Fitting a helical minibinder to a bacterial serine–tRNA ligase

A helical surface that mixes small hydrophobic side chains with charged ones poses a double problem. A binder has to cover the greasy parts closely, yet any lysine, arginine or aspartate it shields from water needs a polar partner in exchange. The site here, on a bacterial serine–tRNA ligase, was of this kind, and the binder was a 73-residue miniprotein. All structures and outcomes described here were computed, and none was measured in an experiment.

Target sequence: MKKKFEIIRKIQDARNAIAELEKQRDAPDGNAEARKFEERFKLLKKIQETKAGITALEKEKRGIENNGDLASPAELARKLDITADIVKSRTSLSHVEDDIASLDASCAGERPCPENRPAGGTPDC

Starting binder: MSKFMKFMIKLIKKAKKRIKKVKSKSDAKKFAKELEKMFKEFFKKTDNPNDREFFEGFKPDFKHIVKVVIKKA

The binder met the target with its first and third helices. They covered a strip formed by the target's L76, L80, T83, A84, I86 and V87, bordered by its charged K61, E65, D69, K79, D81, K88 and R90. Each variant was built on the baseline, the best design up to that point, and compared with it.

The first variant was M8A+I12L+F54S+H64D. On the binder's first helix, M8 had touched the target's V87, and I12 its L80, T83 and A84. On the third, F54 had rested against the target's R90, while H64 lay by its I64 and E65 and hydrogen-bonded to its K79 and G68 backbone. The variant was predicted to bind worse, and no reliable placement on the target emerged. Lost hydrophobic bulk or an aspartate near the target's E65 could have been responsible, but the changes could not be judged separately.

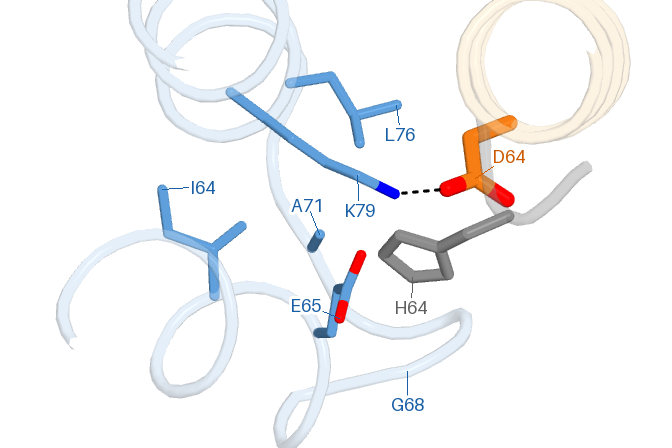
H64D beside the target's I64, E65, G68, L76 and K79, with the old side chain gray, the new one orange and target residues blue. Only one of the repeated predictions is pictured each time, with dashes for its possible hydrogen bonds; only those that persist from model to model count as bonds in the text.

D61M replaced a binder aspartate that formed salt bridges with the target's K61 and K79, though it also sat near the like-charged E65. The modelled interface deteriorated, leaving the binder's position uncertain. Methionine cannot pair with lysine, so the salt bridges were probably worth more than relief from the repulsion.

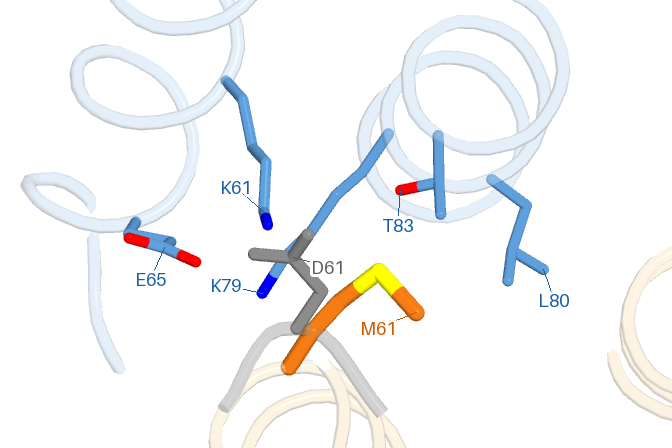
D61M with the target's K61, E65, K79, L80 and T83.

In F4T+I12L+F58L+I65W, the binder's F4 had no lasting target contact, whereas I12 sat on the central strip, F58 against the target's T83 and I86, and I65 against its K79 and L80. This combination underperformed in silico and gave no dependable complex. Shrinking one interface side chain while enlarging another may have spoiled the fit between the helices.

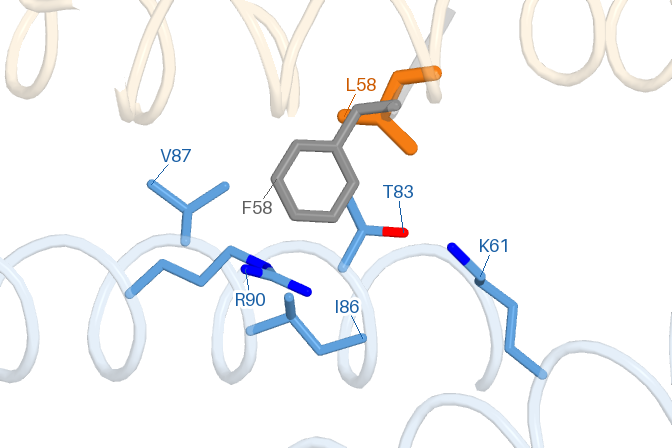
F58L near the target's T83, I86, V87 and R90, with the variant laid onto the earlier design's pose.

Next came F4M+M5L+V69P+K71Y. The binder's F4 was out of steady contact, M5 reached the target's V87, K88 and T91, V69 grazed its L76, and K71 paired with its D69. Together the changes were predicted to be harmful, and the binding geometry was unresolved. Proline disrupts helical hydrogen bonding and tyrosine cannot keep a salt bridge, either of which might have contributed.

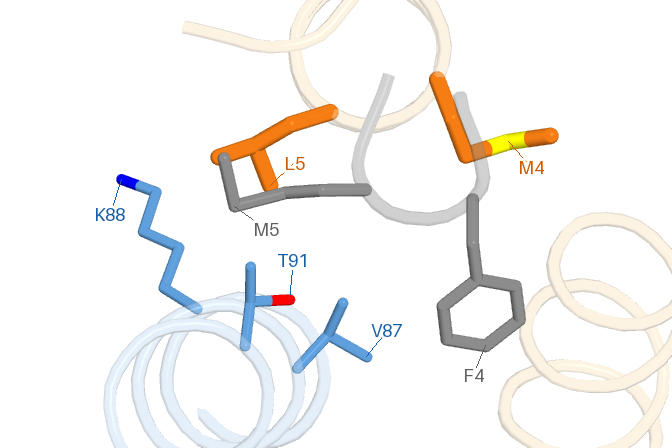
M5L and F4M with the target's V87, K88 and T91.

F54S was then tried alone, removing the binder's aromatic ring from beside the target's R90. It was predicted to bind far better and became the baseline. The serine made no steady target contact, and the binder's H64 lost touch with the target's I64, so new contacts did not explain the gain. Perhaps the ring had crowded the arginine or hindered the helix from settling. The same change had been part of the first variant, where its companions evidently masked its value.

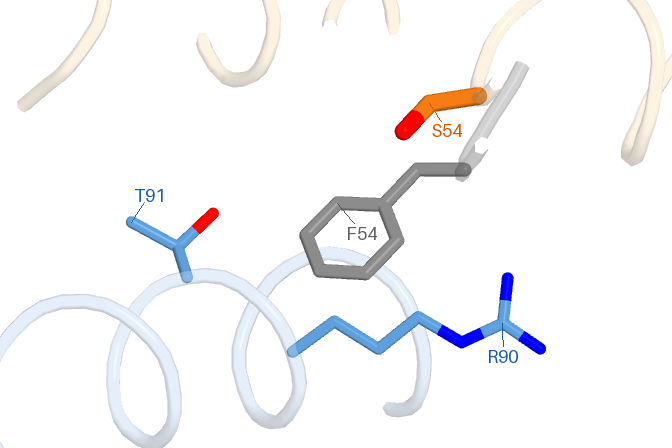
F54S with the target's R90 and T91.

K67L exchanged a binder lysine, salt-bridged to D69 in a target loop, for a leucine. The modelled interface deteriorated sharply, and the binder could no longer be placed with confidence. A hydrocarbon side chain offers a carboxylate nothing, which suggested that this peripheral charge pair helped to position the third helix.

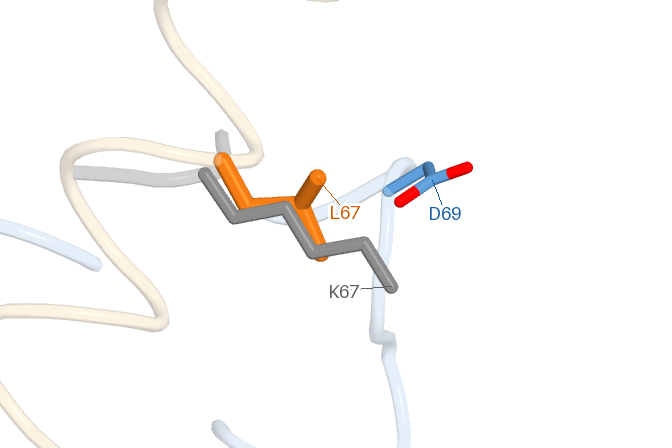
K67L with the target's D69.

I12L, on its own, altered the binder residue lying over the target's L80, T83 and A84. Predicted binding was far worse, with no trustworthy arrangement of the two chains. Leucine is as large and hydrophobic as isoleucine but branches farther from the backbone, so the likely problem was shape among the neighbors it had in this baseline.

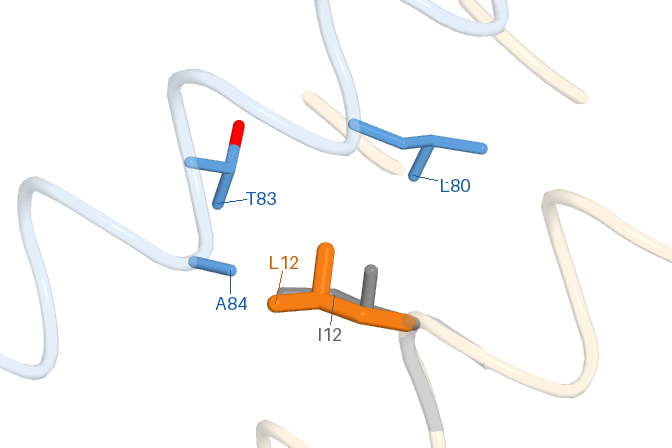
I12L by the target's L80, T83 and A84, with the variant laid onto the earlier design's pose.

G57D+K67R changed a binder glycine with no steady target contact and the lysine paired with the target's D69. The pair outperformed the baseline in silico and was carried forward. The binder's D57 formed a new salt bridge with the target's R90, and R67 kept the one with D69. Meanwhile the binder's I9 slipped away from the target's K88, and a backbone hydrogen bond between binder D61 and target K79 disappeared. The added charge pair was a plausible cause of the gain, although replacing a flexible glycine may also have steadied the helix, and arginine may have helped too.

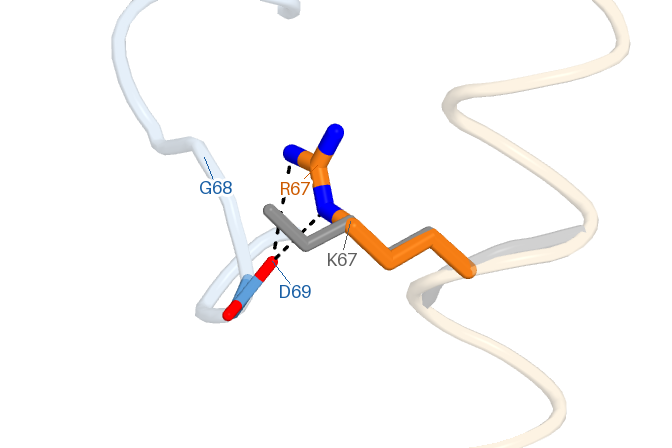
K67R with the target's G68 and D69.

F58M+H64D addressed the middle of the binder's third helix. F58 by now touched the target's T83, I86, V87 and R90, and H64 still hydrogen-bonded to its G68 backbone and K79. The variant was predicted to bind much worse and lacked a well-defined pose. It gave up both a broad ring and a hydrogen-bonding histidine, and this comparison could not separate their costs.

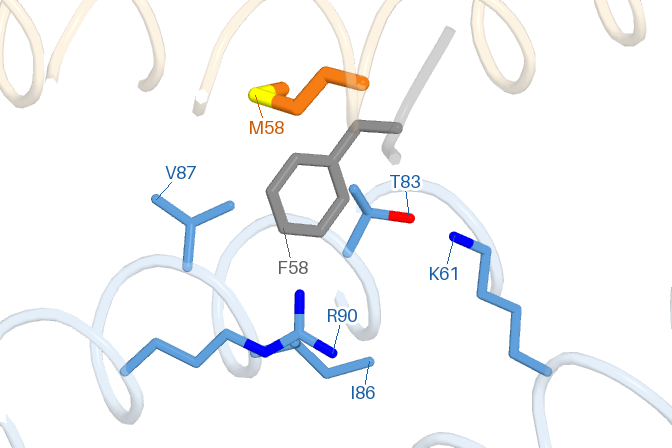
F58M with the target's K61, T83, I86, V87 and R90.

M5Y+I9E+I65Y+R67K involved both contact helices. The binder's M5 had met the target's V87, K88 and T91, I9 its A84, I65 its L76, K79 and L80, and R67 its D69. This set underperformed badly in silico, and its docking was indeterminate. Lysine had already been workable at binder position 67, so suspicion fell more on the bulky tyrosines and on a glutamate placed where a hydrophobic contact had been.

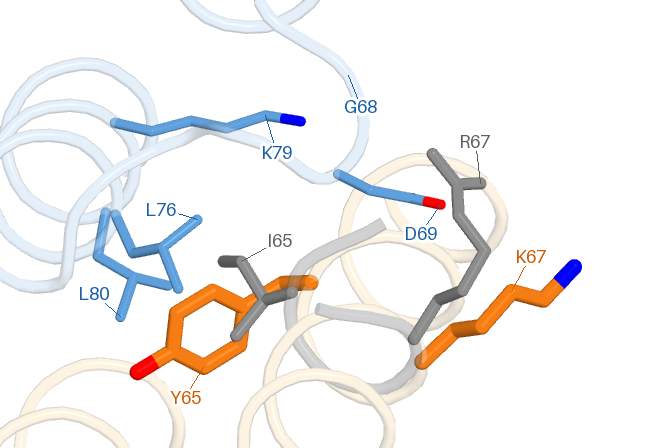
I65Y and R67K near the target's D69, L76, K79 and L80, with the variant laid onto the earlier design's pose.

M5I+F58G+H64K+V68A changed the binder's M5 and F58, which shared the target's V87, along with the hydrogen-bonding H64 and V68, which touched the target's D69 and L76. The changes were predicted to be very harmful, and no convincing complex formed in the model. Glycine and alanine probably left gaps, while the new lysine may have been repelled by the target's K79.

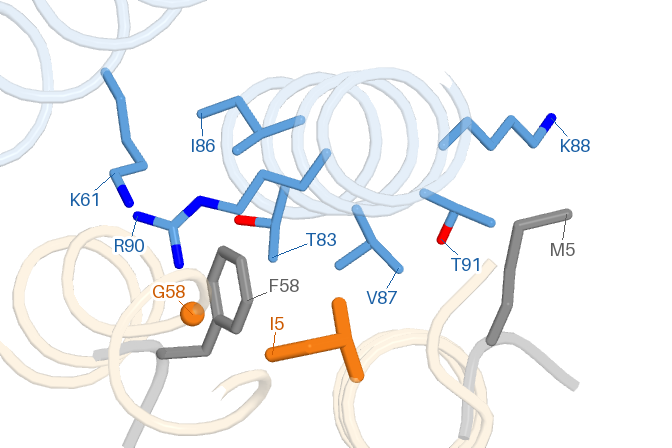
F58G and M5I near the target's T83, I86, V87, K88 and T91, with the variant laid onto the earlier design's pose.

F58M by itself replaced only the binder ring spanning the target's T83, I86, V87 and R90. The modelled interface deteriorated greatly. Methionine merely brushed the target's T83, and on the first helix the binder's M5, I9 and I12 lost contact with the target's V87, A84 and T83, respectively. New contacts from binder M8 to target A84, K16 to A77 and D61 to T83 did not compensate. The rigid ring apparently helped seat both helices, and its loss was enough to impair the design without H64D.

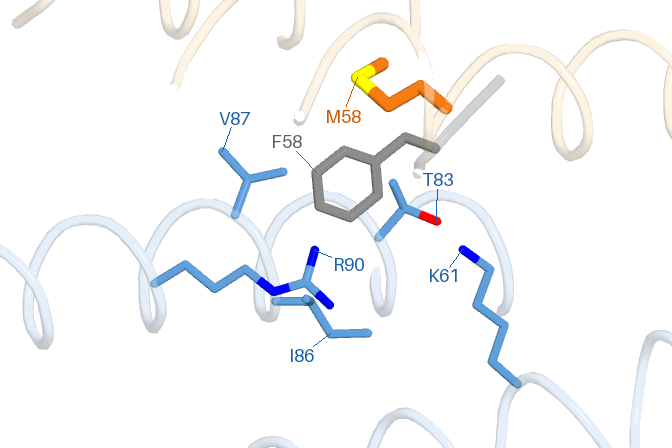
F58M among the target's T83, I86, V87 and R90.

F62Y+I65M+V69I+K71R kept each side chain's general character. The binder's F62 had touched the target's L80, I65 its L76, K79 and L80, and V69 only the edge of its L76, while K71 paired with its D69. The variant was predicted to bind far worse, with no settled orientation. The cause was unclear, though a hydroxyl or a reshaped side chain next to the target's L80 may have fitted poorly.

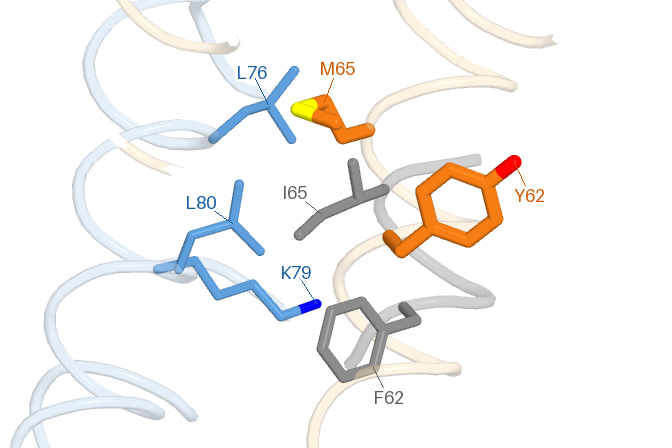
I65M and F62Y with the target's L76, K79 and L80.

I9L+I12L+K20F+V68Y changed the binder's I9, against the target's A84, and I12, over its L80, T83 and A84. It also replaced K20, which had no steady target contact, and V68, beside the target's D69 and L76. The modelled interface improved, and this variant became the baseline. The binder's L9 reached the target's A84 and K88, and L12 kept the isoleucine's partners. F20 covered the target's P73 and A77, and Y68 its P73 and L76.

Nearby, the binder's I19 gained the target's L76, and K16 lay against its A77 and D81, while binder A15 and K16 left the target's L80 and binder D61 lay less closely against its K61. The rings probably extended hydrophobic coverage onto the proline, though no change could be credited alone. I12L, predicted to be very harmful by itself, was accommodated here, perhaps because the first helix sat differently.

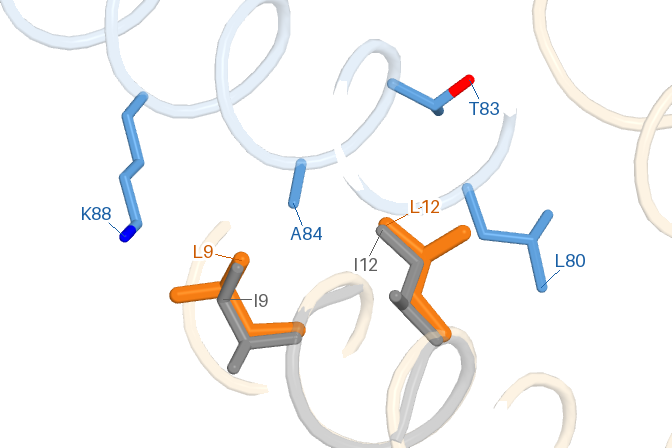
I12L and I9L with the target's L80, T83, A84 and K88.

L9S+F20Y+D57Q+I65L altered the binder's contacts from L9 to the target's A84 and K88, from F20 to its P73 and A77, from D57 to its R90, and from I65 to its L76 and L80. It underperformed by a wide margin in silico. S9 made no steady contact, Y20 kept only the proline, and L65 just skimmed the target leucines. Q57 touched the target's V87 and traded the salt bridge with R90 for a hydrogen bond. The binder's M5, M8 and L12 also shed contacts, although F58 and F62 gained some. The loosening seemed to be spread across the interface.

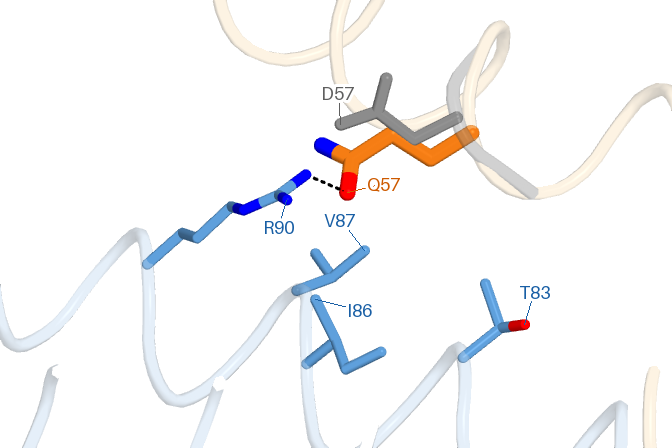
D57Q near the target's T83, I86, V87 and R90, with the old binder laid onto the new pose.

M5E+M8A replaced the binder methionines that covered the target's V87, with M5 also reaching its K88 and T91. Binding was predicted to be much worse, and the pose became unreliable. Glutamate might in principle have paired with the target's K88, but the loss of hydrophobic cover over V87 probably mattered more.

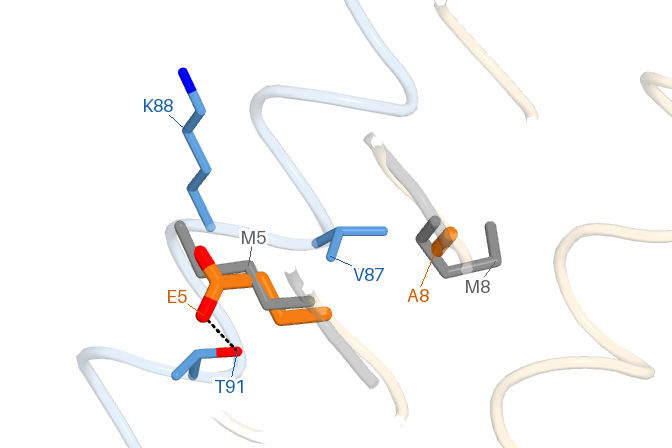
M5E and M8A with the target's V87, K88 and T91.

The best design overall was the start with I9L+I12L+K20F+F54S+G57D+K67R+V68Y. It was predicted to bind far better than the start, with a confidently modelled interface in which the binder's S54 now hydrogen-bonded to the target's R90.

Final binder: MSKFMKFMLKLLKKAKKRIFKVKSKSDAKKFAKELEKMFKEFFKKTDNPNDRESFEDFKPDFKHIVRYVIKKA

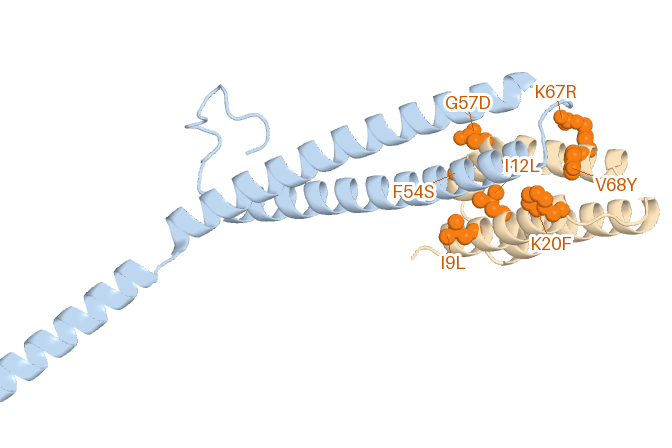
The whole final complex, with the target pale blue, the binder pale orange and side chains that differ from the start shown as orange spheres.

For this target, the predictions favored continuous hydrophobic cover from its P73 to its V87. On the binder, that meant methionines at 5 and 8, branched aliphatic residues at 9, 12, 19 and 65, phenylalanine at 58, and aromatic rings at 20 and 68 around the target's proline. Around that strip they favored matched polar groups: binder aspartates at 57 and 61 for the target's R90 and its K61 and K79, a positive side chain at 67 for its D69, the retained K16 for its D81, and a small serine at 54. Histidine at 64 was kept throughout but never tested alone.

The clearest things to avoid, according to the single changes, were phenylalanine at binder position 54, methionine in place of the ring at 58, and hydrophobic replacements for the charges at 61 and 67. Even a swap as mild as isoleucine to leucine at binder position 12 appeared to depend on the residues around it.